# Fitting a helical minibinder to MsrA

How can a binder cover exposed aromatic rings while also satisfying the charges and backbone polar groups between them? Burying a ring is generally favorable, but a polar group stripped of water needs a new partner. This is the problem posed by our site on peptide methionine sulfoxide reductase MsrA from Mycoplasma pneumoniae.

Target sequence: MKQIYFGGGCFWGTQKYFDLIKGVQKTSVGYLNSNMKNPTYEQVCSGQTNAVEAVFVEYDENKVSLNELIDAFFKVIDPTIRNRQGNDIGTQYRTGVYWVDPQDEQLITQKFRELQANYPKPIVTENRAMENYFLAEEYHQDYLKKNPHGYCHIKFD

The starting minibinder has 86 residues and meets the site with two helices.

Starting sequence: NDDMTEEEIEAELARLRRKFQHLKRQLHRLLRAKAKGETVVPEGDEDTDIKPQDSLRPGMSSSEVYFIYNKAMNELLAEIKAVENR

Predicted starting complex, target first:
């Protein structure tokens, strides 16, 4: 089992998306790389924490690779827009791949170089260490499973 | 009025997206308060006809609050899409 974090805009839709990927065993949503301990949703939305709305992903590397996870992730984000995904504007909605295993940094770097050919603008999706992660409030967890008609920024084609 | 300029379209999208973020923040405030057994007064937004706070009643469940605000957010997303398609 390996662990990694993704910031893909609103974490409601992002969590649902990763839950549908075979080989993903566990997910949660939270606030990642915050400069404030235990930030509230309002503090994150203010931009003061510089935190990302992120999805924790635990995956079976024998069933899905990191490269496959990044491929799937890039299908549903715009990696060329800073601090925004769709109608969600703010630093908390910036995109990123946040590694736990330091060996993953090089793999992510090489993968982003390969993916750049698909985009006329530079990829601005972060490739950074996960420094901290604070679990979001319980009502945010599995939001779209609890509320199937709720807001989702991801189009499931 | 079908003949908006690009500048007018961009301004309207910015306005609608600000309203959308406002609705999300109010939903969060309401649900957090219910989880804590607290009462909060939802903040409205006079710059829109979409006023989900007017449908709230004392004693509503979290599911009823979700339904009201998610419906309002979806209505606003439909407005955003209509402006984007100009």
């Amino acid at each position: 089992m390996k662990q990694i974090y993704f910031g893909g805009g609103c974490f409601w839709g992002t969590q649902k998306y990763f839950d549908l990927i075979k080989g993903v065993q566990k997910t949660s949503v939270g606030y990642l790389n915050s400069n404030m301990k235990n930030p509230t949703y309002e503090q994150v939305c203010s931009g003061q924490t510089n935190a990302v709305e992120a999805v924790f992903v635990e995956y079976d590397e024998n069933k899905v690779s990191l490269n496959e996870l990044i491929d799937a992730f890039f299908k549903v984000i715009d990696p060329t827009i800073r601090n925004r995904q769709g109608n969600d504007i703010g630093t908390q909605y910036r995109t990123g791949v946040y590694w736990v295993d330091p060996q993953d940094e090089q793999l992510i770097t090489q993968k982003f170089r390969e993916l750049q050919a698909n985009y006329p603008k530079p990829i601005v999706t972060e490739n950074r260490a996960m420094e901290n992660y604070f679990l979001a409030e319980e009502y945010h967890q599995d939001y779209l499973k609890k509320n199937p008609h709720g807001y989702c920024h991801i189009k499931f084609d | 009025n079908d003949d908006m300029t690009e500048e007018e379209i961009e301004a309207e999208l910015a306005r609608l997206r600000r309203k959308f973020q406002h609705l999300k923040r109010q939903l969060h405030r309401l649900l957090r308060a219910k989880a804590k057994g607290e009462t909060v007064v939802p903040e409205g937004d006079e710059d829109t006809d979409i006023k989900p706070q007017d449908s709230l009643r004392p004693g509503m469940s979290s599911s009823e609050v979700y339904f009201i605000y998610n419906k309002a957010m979806n209505e606003l997303l439909a407005e955003i899409k209509a402006v984007e398609n100009r």

All structures and binding effects here, however plausible, are computed rather than measured. Each candidate makes replacements in the reference, meaning the best binder so far.

## Candidate 1

Arg32 to Asp alters a helix 1 residue that grazes target Tyr139. Asn74 to Tyr alters a helix 2 residue that hydrogen-bonds to the backbone of target His149. The variant is predicted to bind better and becomes the reference.

Tyr74 lies against target Gly150 and Tyr151 and hydrogen-bonds to the Gly150 backbone. Asp32 sits near the like-charged target Glu137. Added ring packing may outweigh that repulsion, though neither replacement is tested alone.

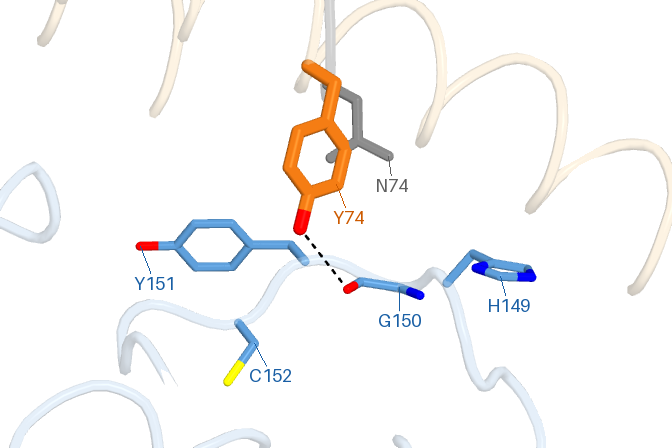
Asn74 to Tyr beside target Gly150 and Tyr151, with the old side chain gray, the new one orange and target residues blue. The close-ups each come from a single predicted structure, whose polar contacts are dashed; the description keeps to bonds found in a majority of the models.

## Candidate 2

His28 to Phe accompanies Asn70 to Gln. On helix 1, His28 touches target Tyr41 and hydrogen-bonds to Tyr139 and His140. On helix 2, Asn70 bonds to the target backbone at His149 and Tyr151. With both replacements, the binder is expected to bind less avidly.

Phe28 packs among the target's rings without hydrogen bonding, and Gln70 loses the Tyr151 bond. Either loss could matter.

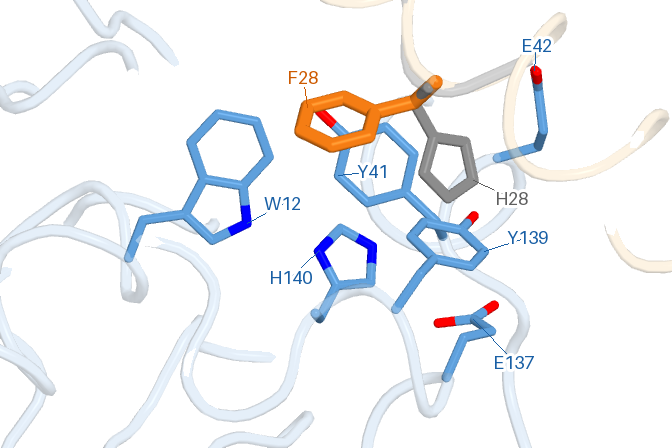
His28 to Phe among target Trp12, Tyr41, Tyr139 and His140.

## Candidate 3

Ile80 to Met changes a helix 2 residue resting on target Asn87. Our calculations indicate that this strongly disfavors complex formation.

No reliable bound arrangement emerges. Branched isoleucine may support this end of the helix better than flexible methionine.

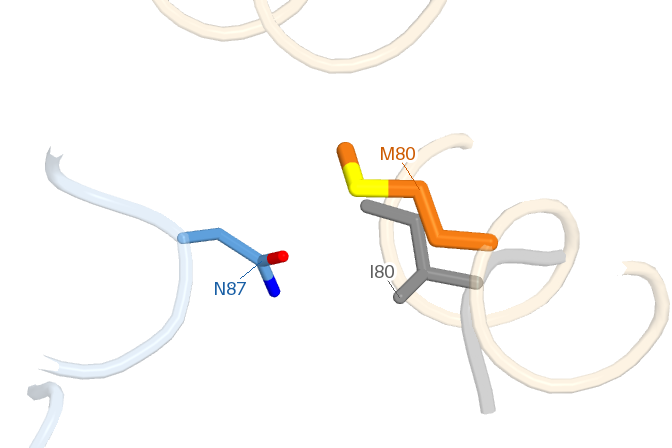
Ile80 to Met beside target Asn87.

## Candidate 4

His28 to Phe now stands alone, replacing the hydrogen-bond partner of target Tyr139 and His140. The variant is predicted to be less able to bind.

Phe28 still touches target Tyr41 and His140, but both bonds disappear, and binder Tyr74 stops packing against target Gly150. A wholly nonpolar ring seems a poorer match here.

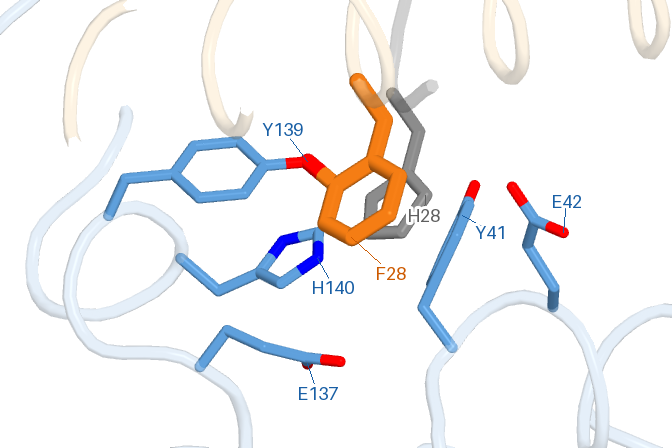
His28 to Phe near target Tyr41, Tyr139 and His140.

## Candidate 5

Phe20 to Met changes a helix 1 ring lying against target Asn87 and Tyr151, while His28 to Tyr changes the contact with target Tyr41, Tyr139 and His140. With both, the binder is expected to bind far less avidly.

The modelled complex is too uncertain to show which replacement is responsible.

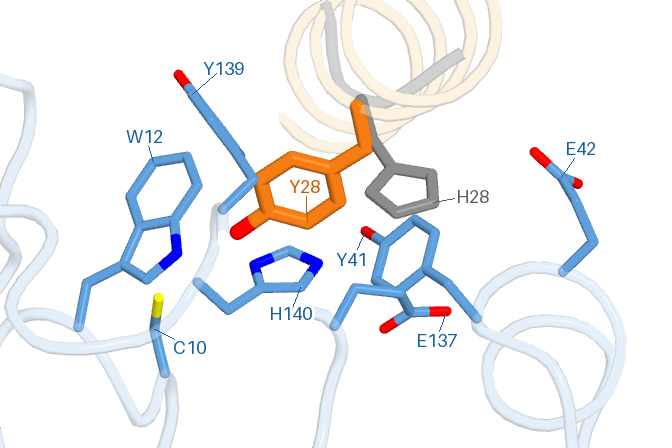
His28 to Tyr near target Trp12, Tyr41, Tyr139 and His140.

## Candidate 6

Arg25 to Tyr alters a helix 1 residue that brushes target Glu42. Tyr66 to Phe alters a helix 2 ring that touches target Tyr143, Asn147 and Gly150 and bonds to the Gly150 backbone. The pair is calculated to be roughly neutral toward complex formation and is not kept.

Tyr25 meets target Tyr41 and Glu42, while Phe66 retains the packing but loses the bond. These effects may be small, or may cancel.

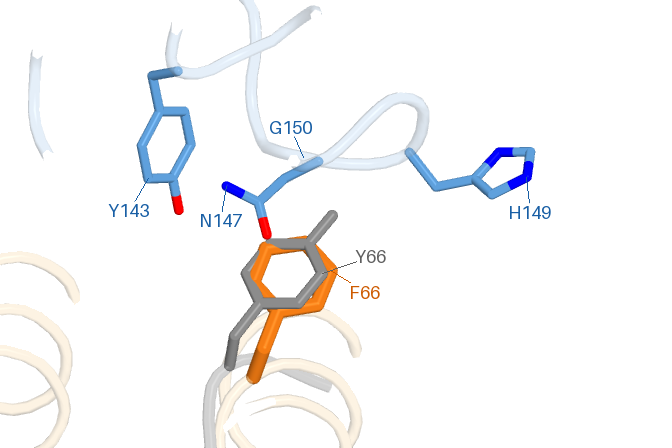
Tyr66 to Phe beside target Tyr143, Asn147 and Gly150.

## Candidate 7

His28 to Phe, facing target Tyr139 and His140, joins Tyr74 to Ile, facing target Gly150 and Tyr151. The combination is predicted to leave the binder less able to bind.

Phe28 contacts the target's rings but makes no hydrogen bonds, and Ile74 finds no lasting partner. Since Phe28 is already unfavorable alone, the cost of Ile74 remains unclear.

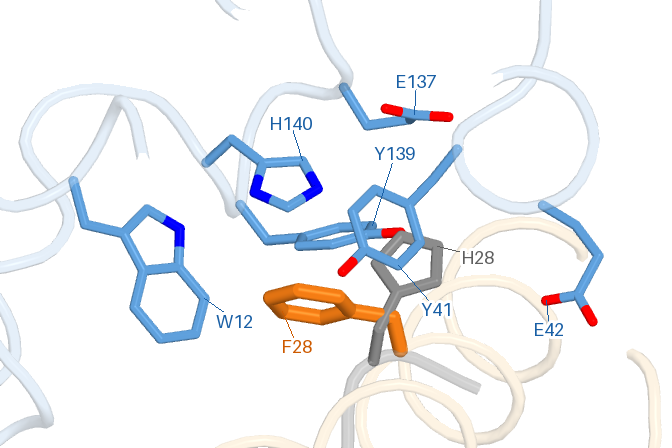
His28 to Phe amid target Trp12, Tyr41, Tyr139 and His140.

## Candidate 8

Phe20 to His changes the ring against target Asn87 and Tyr151, and His28 to Tyr changes the one against target Tyr41, Tyr139 and His140. As modelled, the binder may well bind less avidly.

His20 keeps only Tyr151, and Tyr28 only Tyr41 and His140. A smaller, more polar ring at position 20 perhaps covers the target less well, but its effect is not isolated.

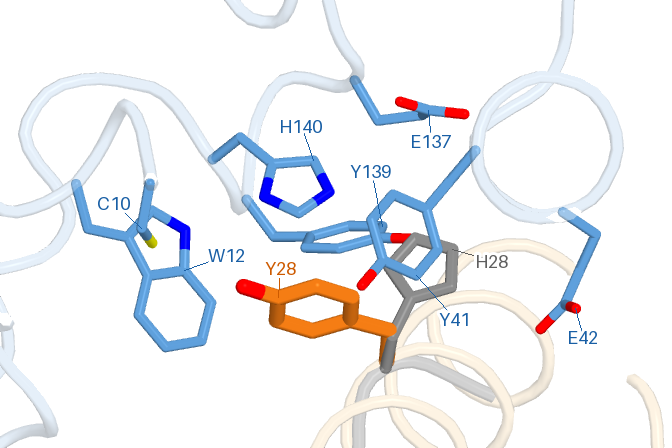
His28 to Tyr beside target Tyr41, Tyr139 and His140.

## Candidate 9

Arg17 to Met and Lys24 to Glu both lie on helix 1. Arg17 hydrogen-bonds to target Asn87 and touches Ile89, while Lys24 forms a salt bridge with target Asp88 and bonds to Tyr93. Our calculations indicate that complex formation is strongly disfavored.

The binder cannot be placed with confidence. A carboxylate facing Asp88 plausibly turns attraction into repulsion, though losing Arg17 may also contribute.

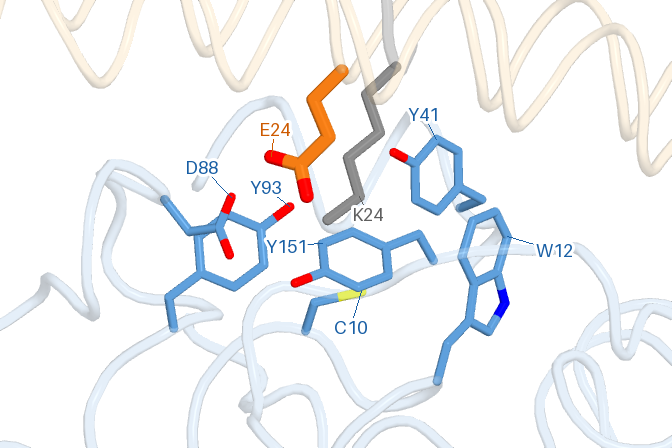
Lys24 to Glu near target Asp88, Tyr93 and Tyr151.

## Candidate 10

Asp32 to Leu removes a negative charge near target Glu137, and Ile80 to Met changes the neighbor of target Asn87. The variant is predicted to be far less able to bind.

Leu32 only skims the target, Met80 still reaches Asn87, and binder His28 loses its packing against target His140. These contacts hardly explain so large a drop, but Met80 fares badly alone too.

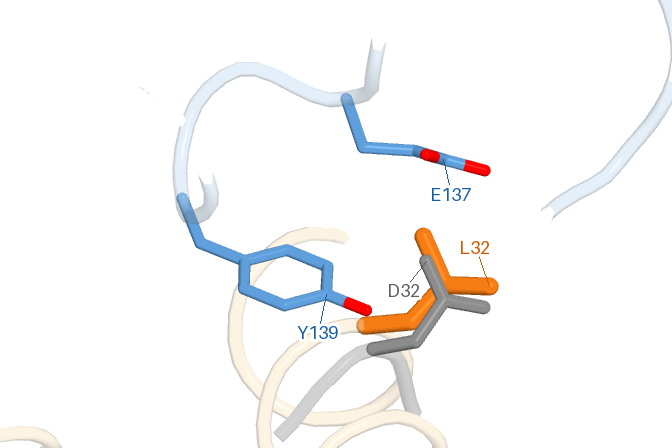
Asp32 to Leu beside target Glu137 and Tyr139.

## Candidate 11

Arg17 to Glu and Phe20 to Tyr change two residues that touch target Asn87. With these, the binder is expected to bind much less avidly.

There is no dependable complex to inspect. Although Arg17 lies near the positive target Arg84, charge reversal brings no evident reward in this pairing.

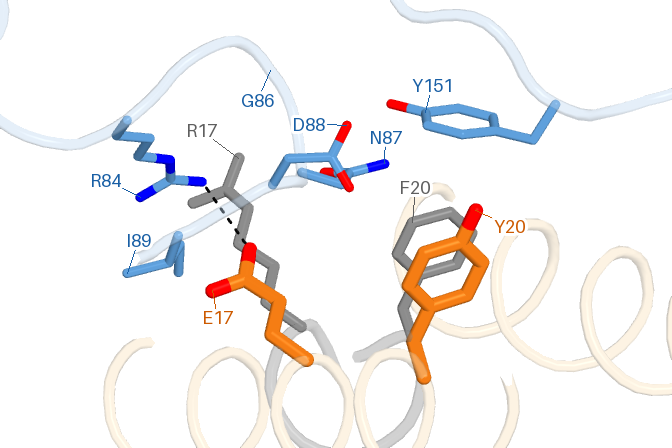
Arg17 to Glu and Phe20 to Tyr near target Arg84, Asn87 and Tyr151.

## Candidate 12

His28 to Tyr, facing target Tyr41, Tyr139 and His140, now accompanies Glu38 to Leu, at a loop position with no persistent target contact. Our calculations indicate that the pair favors complex formation, and both enter the reference.

Tyr28 packs against those same rings and target Glu137, while Leu38 stays off the interface. Binder Gln21 gains hydrogen bonds to target Asp88 and Tyr93, and binder Asp32 no longer crowds Glu137. The helix may sit more comfortably, but neither replacement can take sole credit.

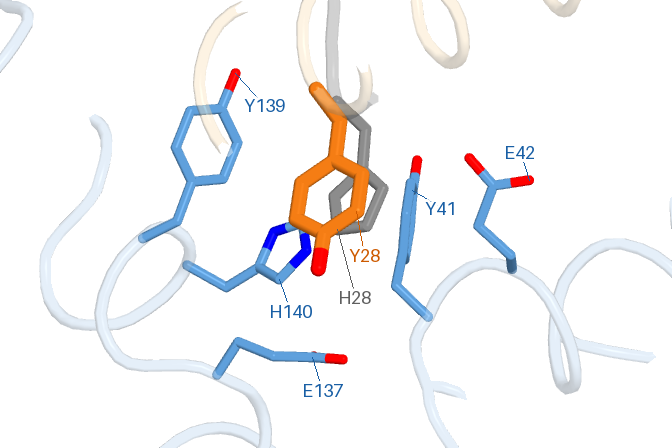
His28 to Tyr among target Tyr41, Glu137, Tyr139 and His140.

## Candidate 13

Asn70 to Thr and Glu84 to Met alter helix 2, where Asn70 bonds to the backbone of target His149 and Glu84 grazes target Asn87. The variant is predicted to bind far less well.

Its placement is uncertain. Threonine may be too short to reach the target backbone, and its branching suits helices poorly, but Met84 could share the blame.

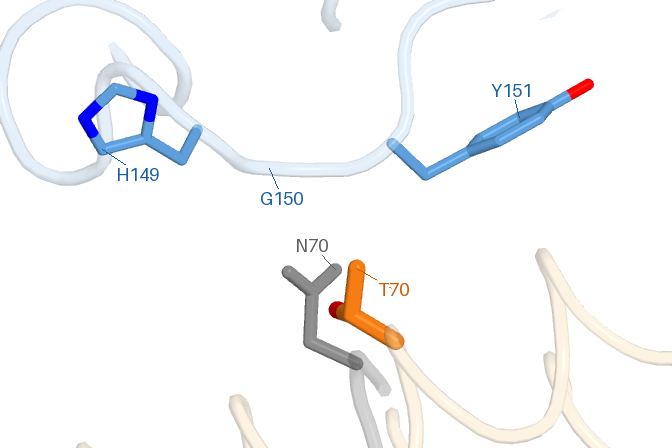
Asn70 to Thr near target His149, Gly150 and Tyr151.

## Candidate 14

Tyr28 to Lys replaces the ring nestled among target Tyr41, Glu137, Tyr139 and His140. With lysine, the modelled binder may well bind far less avidly.

No convincing complex results. A flexible cation apparently cannot substitute for a flat ring, even with Glu137 nearby.

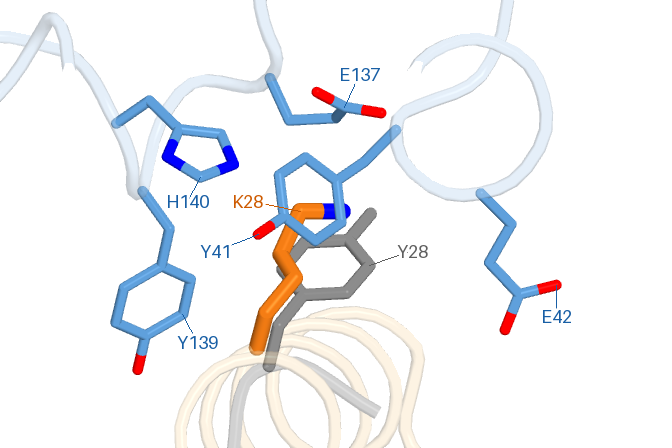
Tyr28 to Lys near target Tyr41, Glu137, Tyr139 and His140.

## Candidate 15

Arg17 to Tyr replaces the side chain that hydrogen-bonds to target Asn87 beside target Arg84. Our calculations indicate that this strongly disfavors complex formation.

Tyr17 bonds to Arg84 and packs against it, Asn87 and Ile89. The Asn87 bond disappears, as does the bond from binder Tyr66 to target Gly150. These losses may matter, though the contacts do not fully explain the penalty.

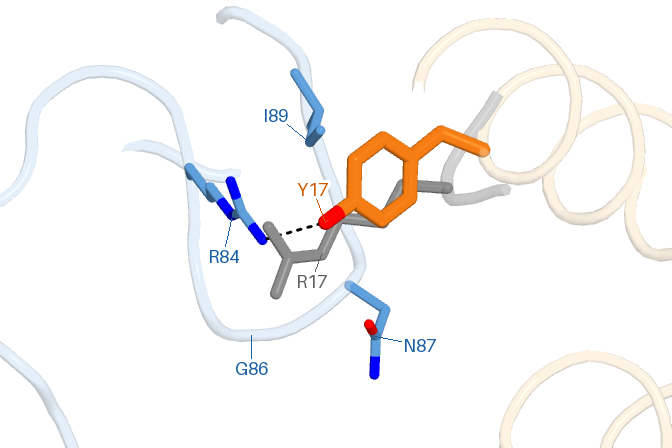
Arg17 to Tyr beside target Arg84, Asn87 and Ile89.

## Candidate 16

Asn70 to His changes the amide bonded to the backbone of target His149. The variant is predicted to be better able to bind and becomes the reference.

His70 packs against target Trp12, Tyr143, Gly150 and Tyr151, hydrogen-bonding to Tyr143 and the Tyr151 backbone. Binder Leu27 and Tyr28 also gain contact with Trp12, although binder Lys24 loses it and Gln21 gives up its bonds to target Asp88 and Tyr93. Imidazole probably suits this spot by combining a flat face with polar edges.

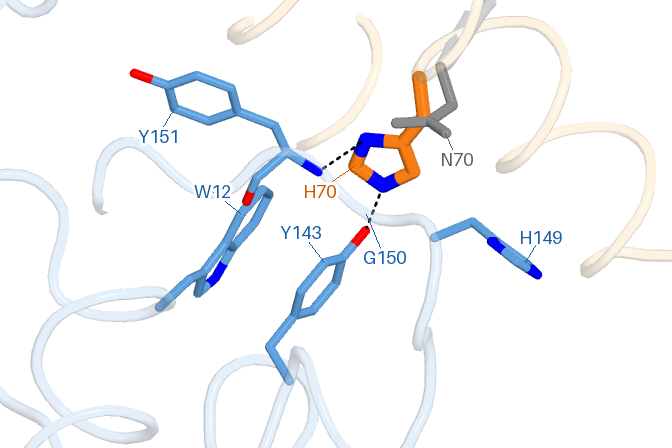
Asn70 to His among target Trp12, Tyr143, Gly150 and Tyr151.

## What this target wants

Candidate 16 is the best overall and is predicted to bind far better than the start. It carries His28 to Tyr, Arg32 to Asp, Glu38 to Leu, Asn70 to His and Asn74 to Tyr.

Final sequence: NDDMTEEEIEAELARLRRKFQHLKRQLYRLLDAKAKGLTVVPEGDEDTDIKPQDSLRPGMSSSEVYFIYHKAMYELLAEIKAVENR

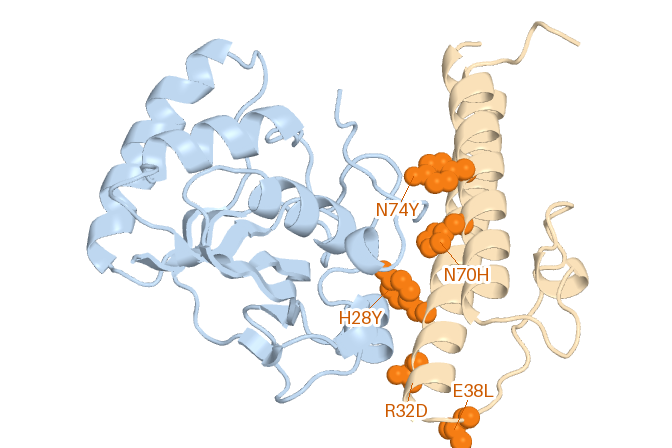
The final complex, with the target pale blue, the binder pale orange and side chains that differ from the start as orange spheres.

The predictions favor rings bearing polar groups at binder positions 28, 70 and 74. Tyr28 meets target Trp12, Tyr41 and His140, while His70 and Tyr74 combine packing with backbone hydrogen bonds around target Tyr151.

They also favor keeping binder Arg17 and Ile80 against target Asn87. Evidence from paired replacements supports a nonpolar ring at binder position 20 and a positive charge at 24, opposite target Asp88.

The replacements they most clearly disfavor are Phe or Lys at 28, Tyr at 17 and Met at 80. Removing a like-charge pair or adding contacts does not by itself ensure better predicted binding.